The target is a DUF386 domain-containing protein from Carboxylicivirga.

Target sequence: MAIIGTLSTIKDQANNTLFQKAINYLSTTDLDSIFEKVSTNKTVEVEIDGRDSFAIFQTYETKPIAEANMEGHKKYIDIQYIHSGVEQILVAPNSRIIKEGEYDKDKDLHFSKVADYSNFRMNTGMACILYPEDLHAPCISIDAPTKVEKIVIKVAIK

Starting nanobody (VHH), numbered sequentially along the chain: QLQLVESGGGLVQAGGSLRLSCTASGRTLSMGWFRQGPGKEREFVASINAFNGSTYYADSVKGRFTISRDNAKNTLYLQMNSLKSEDTAVYYCAKIVIVIIDDSGLILYRIDVWGKGTRVTVSS

Here is the predicted structure of the unmutated complex.
């Protein structure tokens, strides 16, 4: 079940140790300093807890909803945090899949067609937690393409 | 504290092959091989990411060296083929905690832990 909210609201409700290191990382790290090294052709990857948790810093221009492609993961939970900018994320549960694409085990990634989805606005300071059953298409424009700075934290499923 | 133990170094003829191993005492995300030749600074050889399997190589070893890992054994490998005299060095295993990647590959890194090294000597 996807969880969407402000970072502070998610932190108050994240009393499970599984997300604690990831939420603490977002809350205590000088994120602006790291984003100085990030551009559309340059990403930063930071280990938080071995293979159990790590962060990917990225920046991009949002894309039109017509280009949306629903992705899913099997080994990791996504925590997607908007550091600056705004985007939409499309979300659909596994039960809405009508055609599941081939799973790339090296990338922990599949693309699937869904019958329907929900749209969520992700403002600066918001995060979403996306489990393997939560198919999603992030990076979607509200109106026109805009610049977003985002952190994706991967949290391993045991 | 994480420990890295290299093995597999030795003396080999030019054109020959060696396989280096590095066993980590704990789980890691990004690992790499570095080397230091006589009178030279330590240089990047290859790296691998345990999450997505992405590999990066220094230009001087592309096509000859292959990095791989066995996540279940926490072991990193470097298969070195078509060895040349300029490959003579002490080879170090390393835990990489920050990587910066662009279209050309891995451009910056931060090392958390170094192994003690294993010596490779390539004779003509």

Every structure and outcome here reflects a model's prediction of the interface, not a measurement.

## Mutant 1: F51E

Per the model, F51E probably lowers affinity sharply relative to the starting nanobody, which serves as the reference. Binder Phe51 lies against target Phe54, Tyr76 and Asp108, and with glutamate there the nanobody has no reliable predicted placement. The likely cost is twofold: an aromatic patch loses its partner ring, and a negative charge arrives near target Asp108. Phe51 stays in the binder.

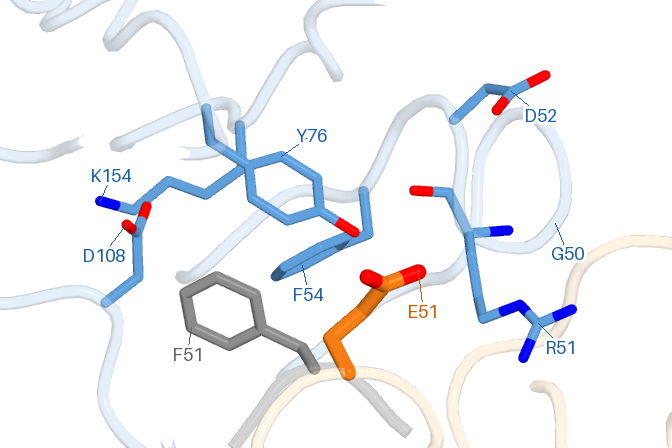
F51E laid onto the reference pose, with the old side chain gray, the new one orange and target residues blue, including Phe54, Tyr76 and Asp108. Only one of the repeated predictions is pictured each time, with dashes for its possible hydrogen bonds; the description keeps to bonds found in a majority of the models.

## Mutant 2: N49K

The sequence containing N49K is predicted to bind far more loosely than the reference. Binder Asn49 hydrogen-bonds to target Glu45. Lysine could in principle form a salt bridge with that glutamate, yet the model cannot settle on a complex. The site may need a short polar side chain whose reach matches the gap. The substitution is dropped.

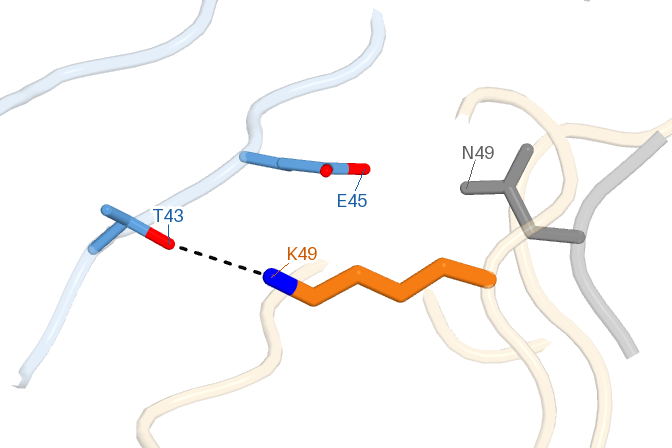
N49K shown with target Thr43 and Glu45.

## Mutant 3: D103Y

The main point about D103Y is that it greatly weakens the predicted interaction. Binder Asp103 only grazes target Asn41, but the tyrosine mutant cannot be placed with confidence. So slight a contact does not explain so large a loss. The reference is unchanged.

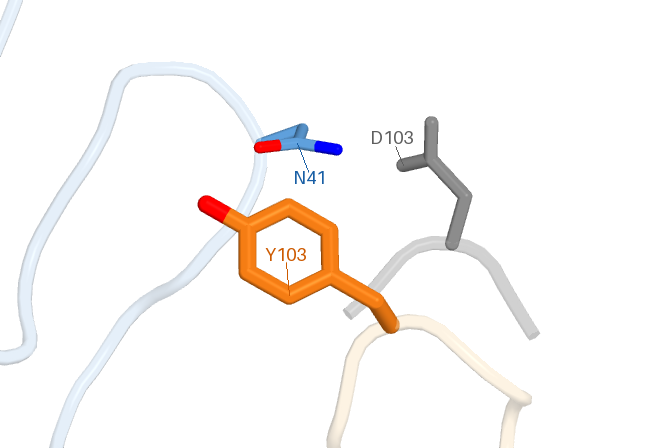
D103Y laid onto the reference pose, beside target Asn41.

## Mutant 4: D103R

According to the model, D103R probably reduces affinity by a wide margin. The glancing contact with target Asn41 again gives way to an uncertain complex. Tyrosine and arginine both add bulk and remove a negative charge, so aspartate may matter for the shape or electrostatics of the binder's long third loop. The reference keeps Asp103.

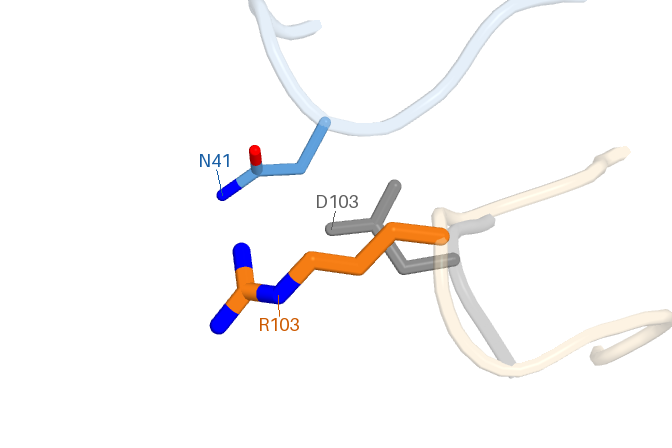
D103R shown with target Asn41.

## Mutant 5: I100H

The nanobody carrying I100H is expected to bind much less tightly than the reference. Binder Ile100 rests against target Val44, on a strand, and Lys37, on a helix. With histidine, no dependable binding arrangement emerges. A flat, polar ring is plausibly a poor replacement for an aliphatic group beside valine and the hydrocarbon stem of lysine. The substitution is set aside.

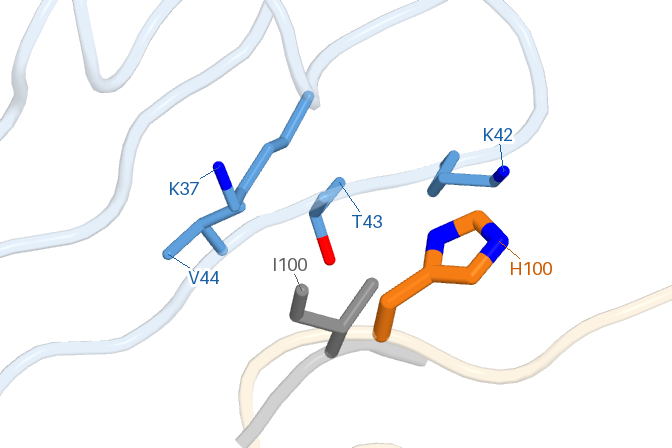
I100H laid onto the reference pose, with target Lys37, Lys42, Thr43 and Val44.

## Mutant 6: F51M

The computed effect of F51M is a much weaker interaction. The model loses confidence in the complex once binder Phe51 no longer meets target Phe54, Tyr76 and Asp108. Methionine is nonpolar and uncharged, which suggests that the F51E result involves the missing ring as well as any charge repulsion. The reference stands.

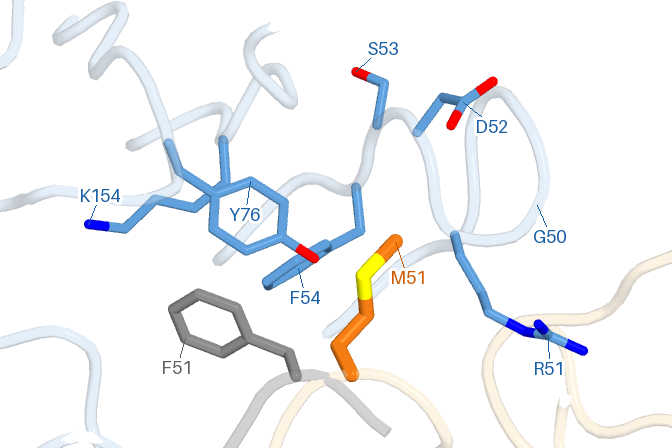
F51M among target residues including Arg51, Phe54 and Tyr76.

## Mutant 7: F51L

Per the model, F51L probably costs a great deal of affinity. Leucine is hydrophobic and less flexible than methionine, but it too leaves the nanobody's position uncertain. Taken together, the replacements imply that target Phe54 and Tyr76 favor a broad aromatic partner over hydrophobicity alone. The reference retains Phe51.

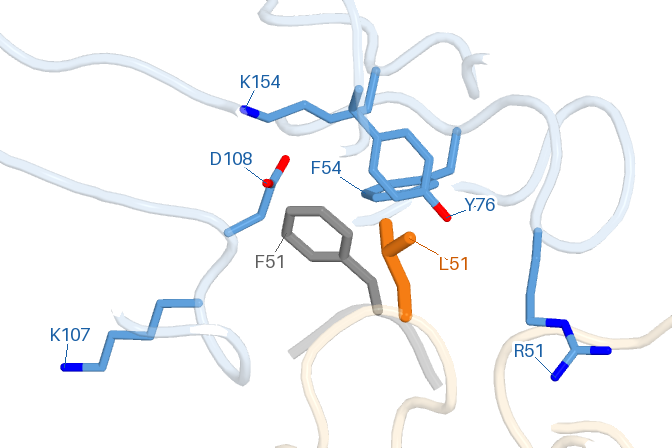
F51L laid onto the reference pose, with target residues including Phe54, Tyr76 and Asp108.

## Mutant 8: L29G

With L29G, the sequence is predicted to bind far more loosely. Binder Leu29 makes a backbone hydrogen bond to target Glu47 and nestles against target Glu47 and Phe54. The glycine mutant yields no trustworthy complex. Glycine removes the packing surface and frees the backbone, which may also make the hydrogen bond harder to hold. It is not carried forward.

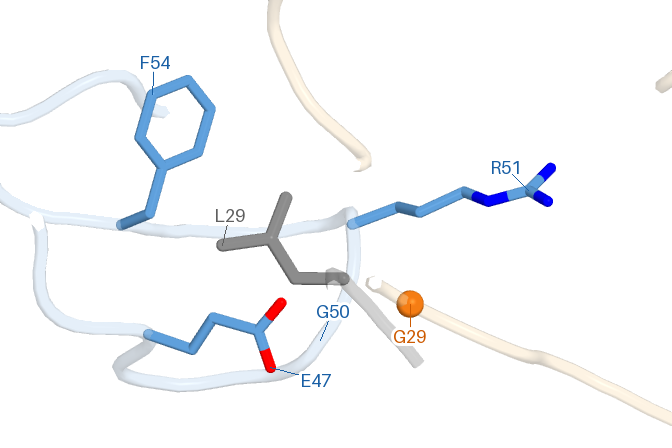
L29G shown with target Glu47, Gly50, Arg51 and Phe54.

## Mutant 9: A50F

The main point about A50F is that it greatly strengthens the predicted interaction. Binder residue 50 touches target Arg51 both before and after, but phenylalanine offers a much wider face than alanine's methyl group. Aromatic rings suit arginine through stacking and cation-pi attraction, a plausible source of the gain.

Elsewhere, binder Ile101 now meets target Glu45, and binder Asp102 meets target Lys42. Binder Asn71 gives up its packing and a hydrogen bond with target Arg51, keeping its backbone bond. This mutant becomes the reference.

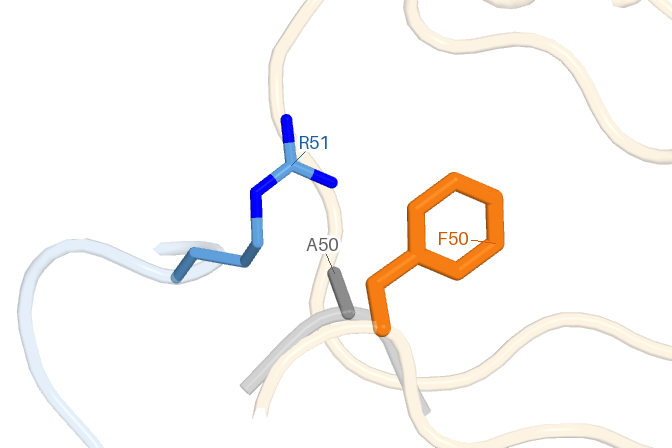
A50F shown with target Arg51.

## Mutant 10: K95Q

In the model's view, K95Q probably lowers affinity steeply against the new reference. Binder Lys95 forms a salt bridge with target Glu47. Neutral glutamine cannot supply that charge pair, and the nanobody adopts a different pose, in which its Gln95 hydrogen-bonds to target Ser95. The salt bridge appears to help fix where the binder sits, and the lysine is kept.

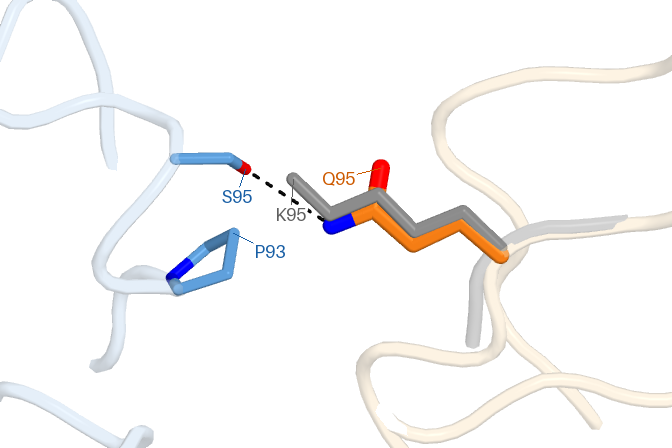
K95Q with the reference binder laid onto the new pose, near target Pro93 and Ser95.

## Mutant 11: V99S

The sequence containing V99S is predicted to bind more tightly. Binder Val99 pairs with target Glu45 through a hydrogen bond between backbones, and serine preserves it. The contacts therefore do not explain the gain, although a small polar side chain may be more comfortable near a glutamate. The reference now carries A50F and V99S.

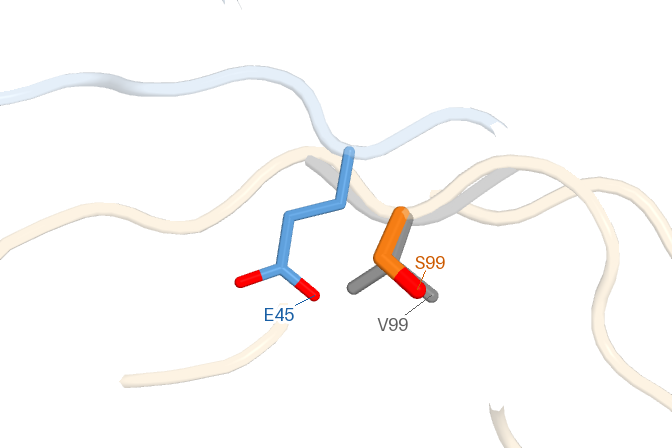
V99S shown with target Glu45.

## Mutant 12: F50Y

The computed effect of F50Y is a weaker interaction. Tyrosine still lies against target Arg51, and binder Asn71 regains a hydrogen bond to that arginine, but the salt bridge from binder Arg27 to target Asp52 disappears. The added hydroxyl may shift the fit around this target loop enough to make an unfavorable trade. The reference keeps Phe50.

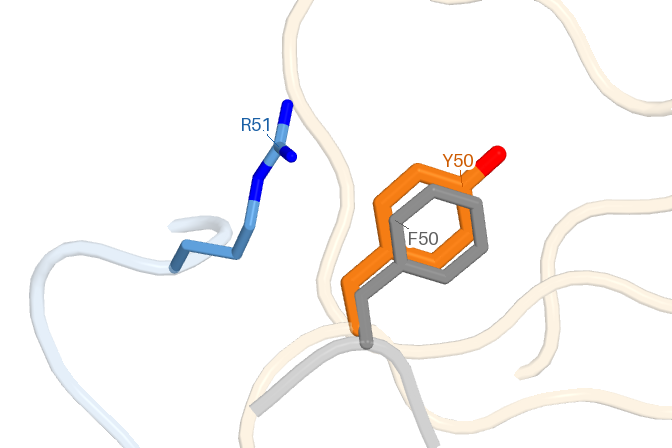
F50Y shown with target Arg51.

## Mutant 13: I100R

Per the model, I100R probably cuts affinity severely. In the current reference, binder Ile100 contacts target Lys37, Lys42 and Val44. Arginine holds on to target Val44 and hydrogen-bonds to target Ser39, but leaves both lysines. Binder Ile107 also loses target Lys42, while binder Leu108 picks up target Lys37.

A positive charge is likely unwelcome among lysines, and together with I100H this points to a preference for an aliphatic side chain. The substitution is dropped.

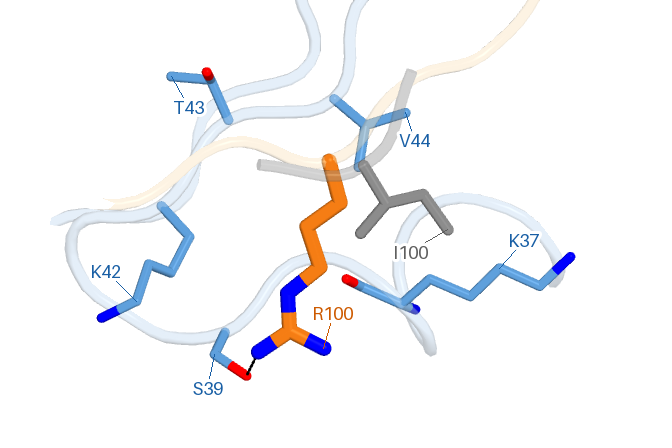
I100R shown with target Lys37, Ser39, Lys42, Thr43 and Val44.

## Mutant 14: F50W

The nanobody carrying F50W is expected to bind far more loosely. Tryptophan sits against target Arg51 as phenylalanine does, so the contacts give no clear reason. Both tyrosine and tryptophan are larger than phenylalanine and add a polar group, suggesting a limit on size or polarity here. Phe50 remains in the reference.

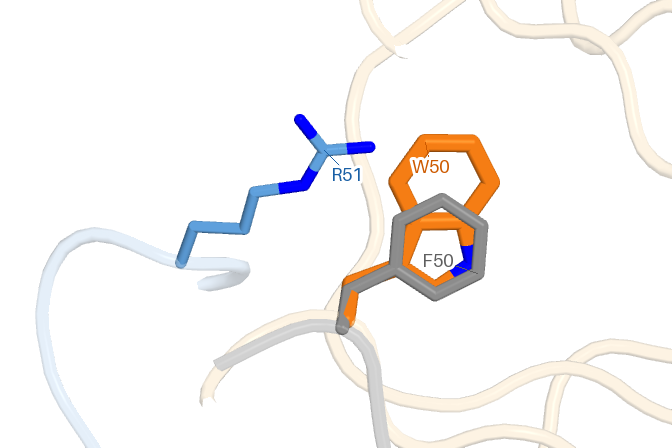
F50W shown with target Arg51.

## Mutant 15: I100L

The main point about I100L is that it leaves the predicted interaction about the same. Leucine keeps contact with target Lys37, though not with target Lys42 or Val44. Set beside histidine and arginine, this suggests that aliphatic character matters more than the exact neighbors touched. With no clear gain, the reference keeps Ile100.

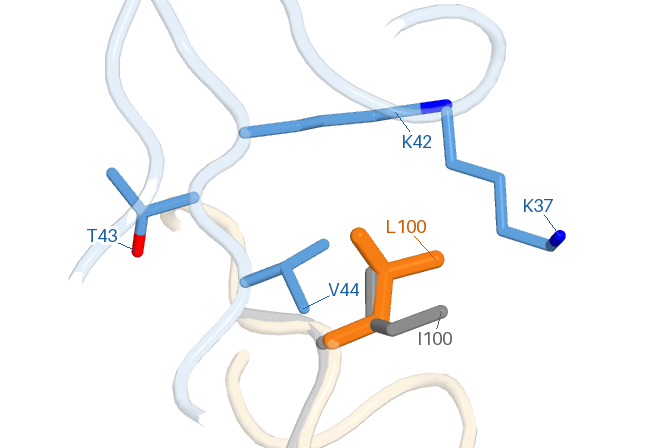
I100L shown with target Lys37, Lys42, Thr43 and Val44.

## Mutant 16: V97F

According to the model, V97F probably makes little difference to affinity. The main-chain hydrogen bond between binder residue 97 and target Glu47 survives, while valine's packing against that glutamate is lost. Binder Arg27 gains packing with target Asp52, and binder Asp112 comes near the like charge of target Glu47. These shifts may offset one another, or the backbone bond may be what counts most here. The reference is unchanged.

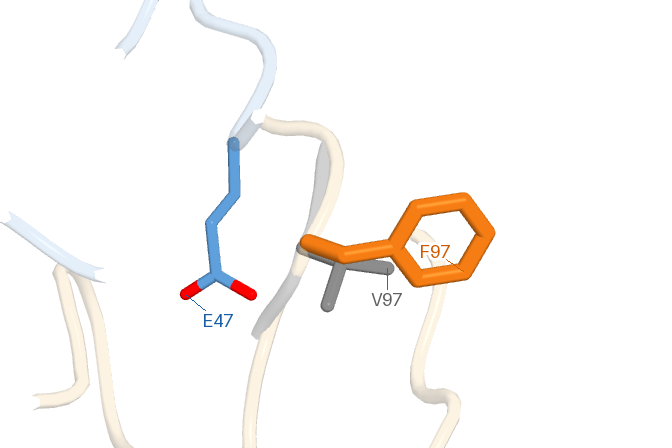
V97F shown with target Glu47.

## Mutant 17: L29I

With L29I, the sequence is predicted to bind much less tightly. Isoleucine retains the backbone bond to target Glu47 and the contacts with target Glu47 and Phe54, and also reaches target Arg51. Binder Thr28 gains a hydrogen bond to target Glu47. However, binder Arg27 loses its salt bridge with target Asp52, and binder Val97 no longer packs against target Glu47.

Branching next to the backbone may distort the binder's first loop, at a cost the added contacts do not repay. The reference keeps Leu29.

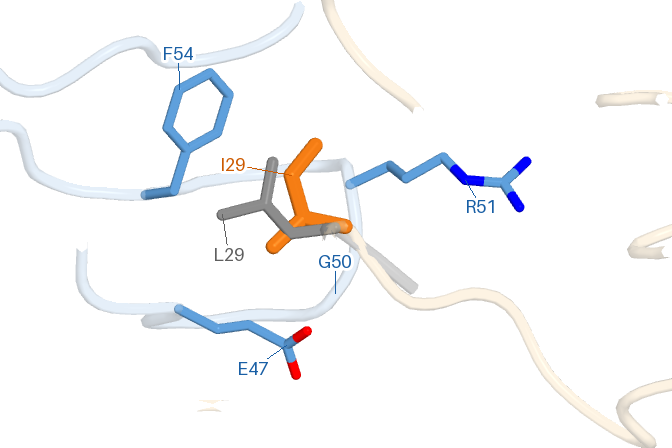
L29I shown with target Glu47, Gly50, Arg51 and Phe54.

## Mutant 18: L108G

The computed effect of L108G is a stronger interaction. Neither leucine nor glycine at binder position 108 touches the target consistently, so direct contacts cannot account for it. Glycine might let the third loop settle more easily, with neighboring binder Ile107 against target Lys42, but this is conjecture. The substitution joins the reference.

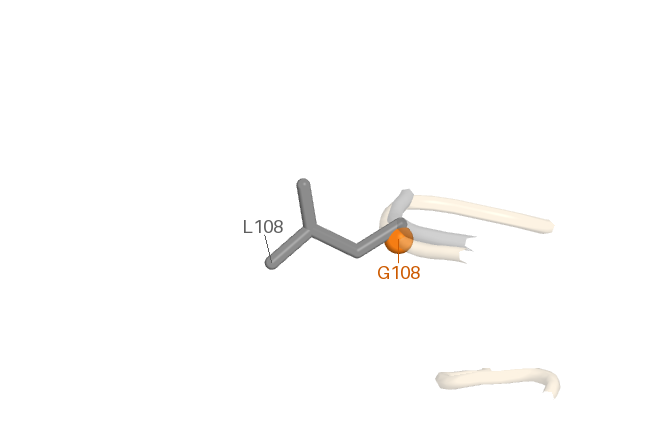
L108G, with no target residue close enough to be drawn.

## What the predictions favor

The best design in the series carries A50F, V99S and L108G. It ranks far above the start in predicted binding, and its interface is modelled with confidence.

Its sequence: QLQLVESGGGLVQAGGSLRLSCTASGRTLSMGWFRQGPGKEREFVASINFFNGSTYYADSVKGRFTISRDNAKNTLYLQMNSLKSEDTAVYYCAKIVISIIDDSGLIGYRIDVWGKGTRVTVSS

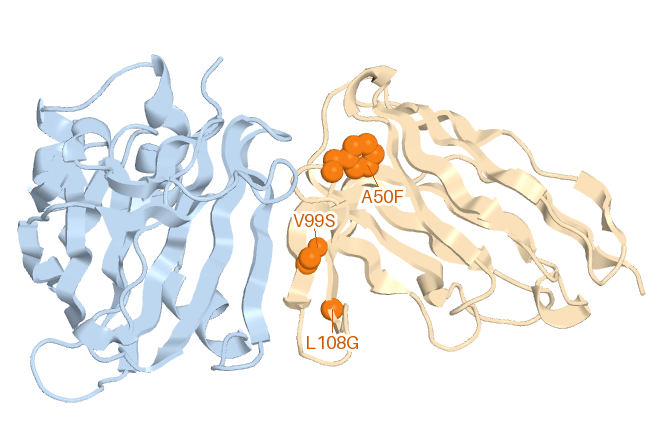
The whole final complex, with the target pale blue, the binder pale orange and the side chains that differ from the start as orange spheres.

The predictions favor a binder whose third loop runs along a target strand, with binder residues 97, 99 and 101 bonding through the backbone to target Glu47, Glu45 and Thr43, respectively. There is some freedom in these side chains: valine or phenylalanine serves at 97, and serine outperforms valine at 99. Binder position 100, near target Lys37, Lys42 and Val44, does best with isoleucine or leucine. The strand's glutamates also take side-chain partners, with binder Lys95 bridging to target Glu47 and the short binder Asn49 bonding to target Glu45.

Around target Arg51, Phe54 and Tyr76, the model prefers closely specified nonpolar shapes: leucine at binder position 29 and phenylalanine at both 50 and 51. The salt bridge from binder Arg27 to target Asp52 looks worth preserving, since F50Y and L29I both lose it and rank lower, although no mutant tests it alone. Away from the main contacts, the predictions favor aspartate at binder position 103 and glycine at 108, for reasons that remain unclear.

The binder changes to avoid, on these predictions, are removing the ring at 51, going beyond phenylalanine's size at 50, deleting or rebranching the side chain at 29, neutralizing Lys95, and placing lysine at 49, histidine or arginine at 100, or tyrosine or arginine at 103.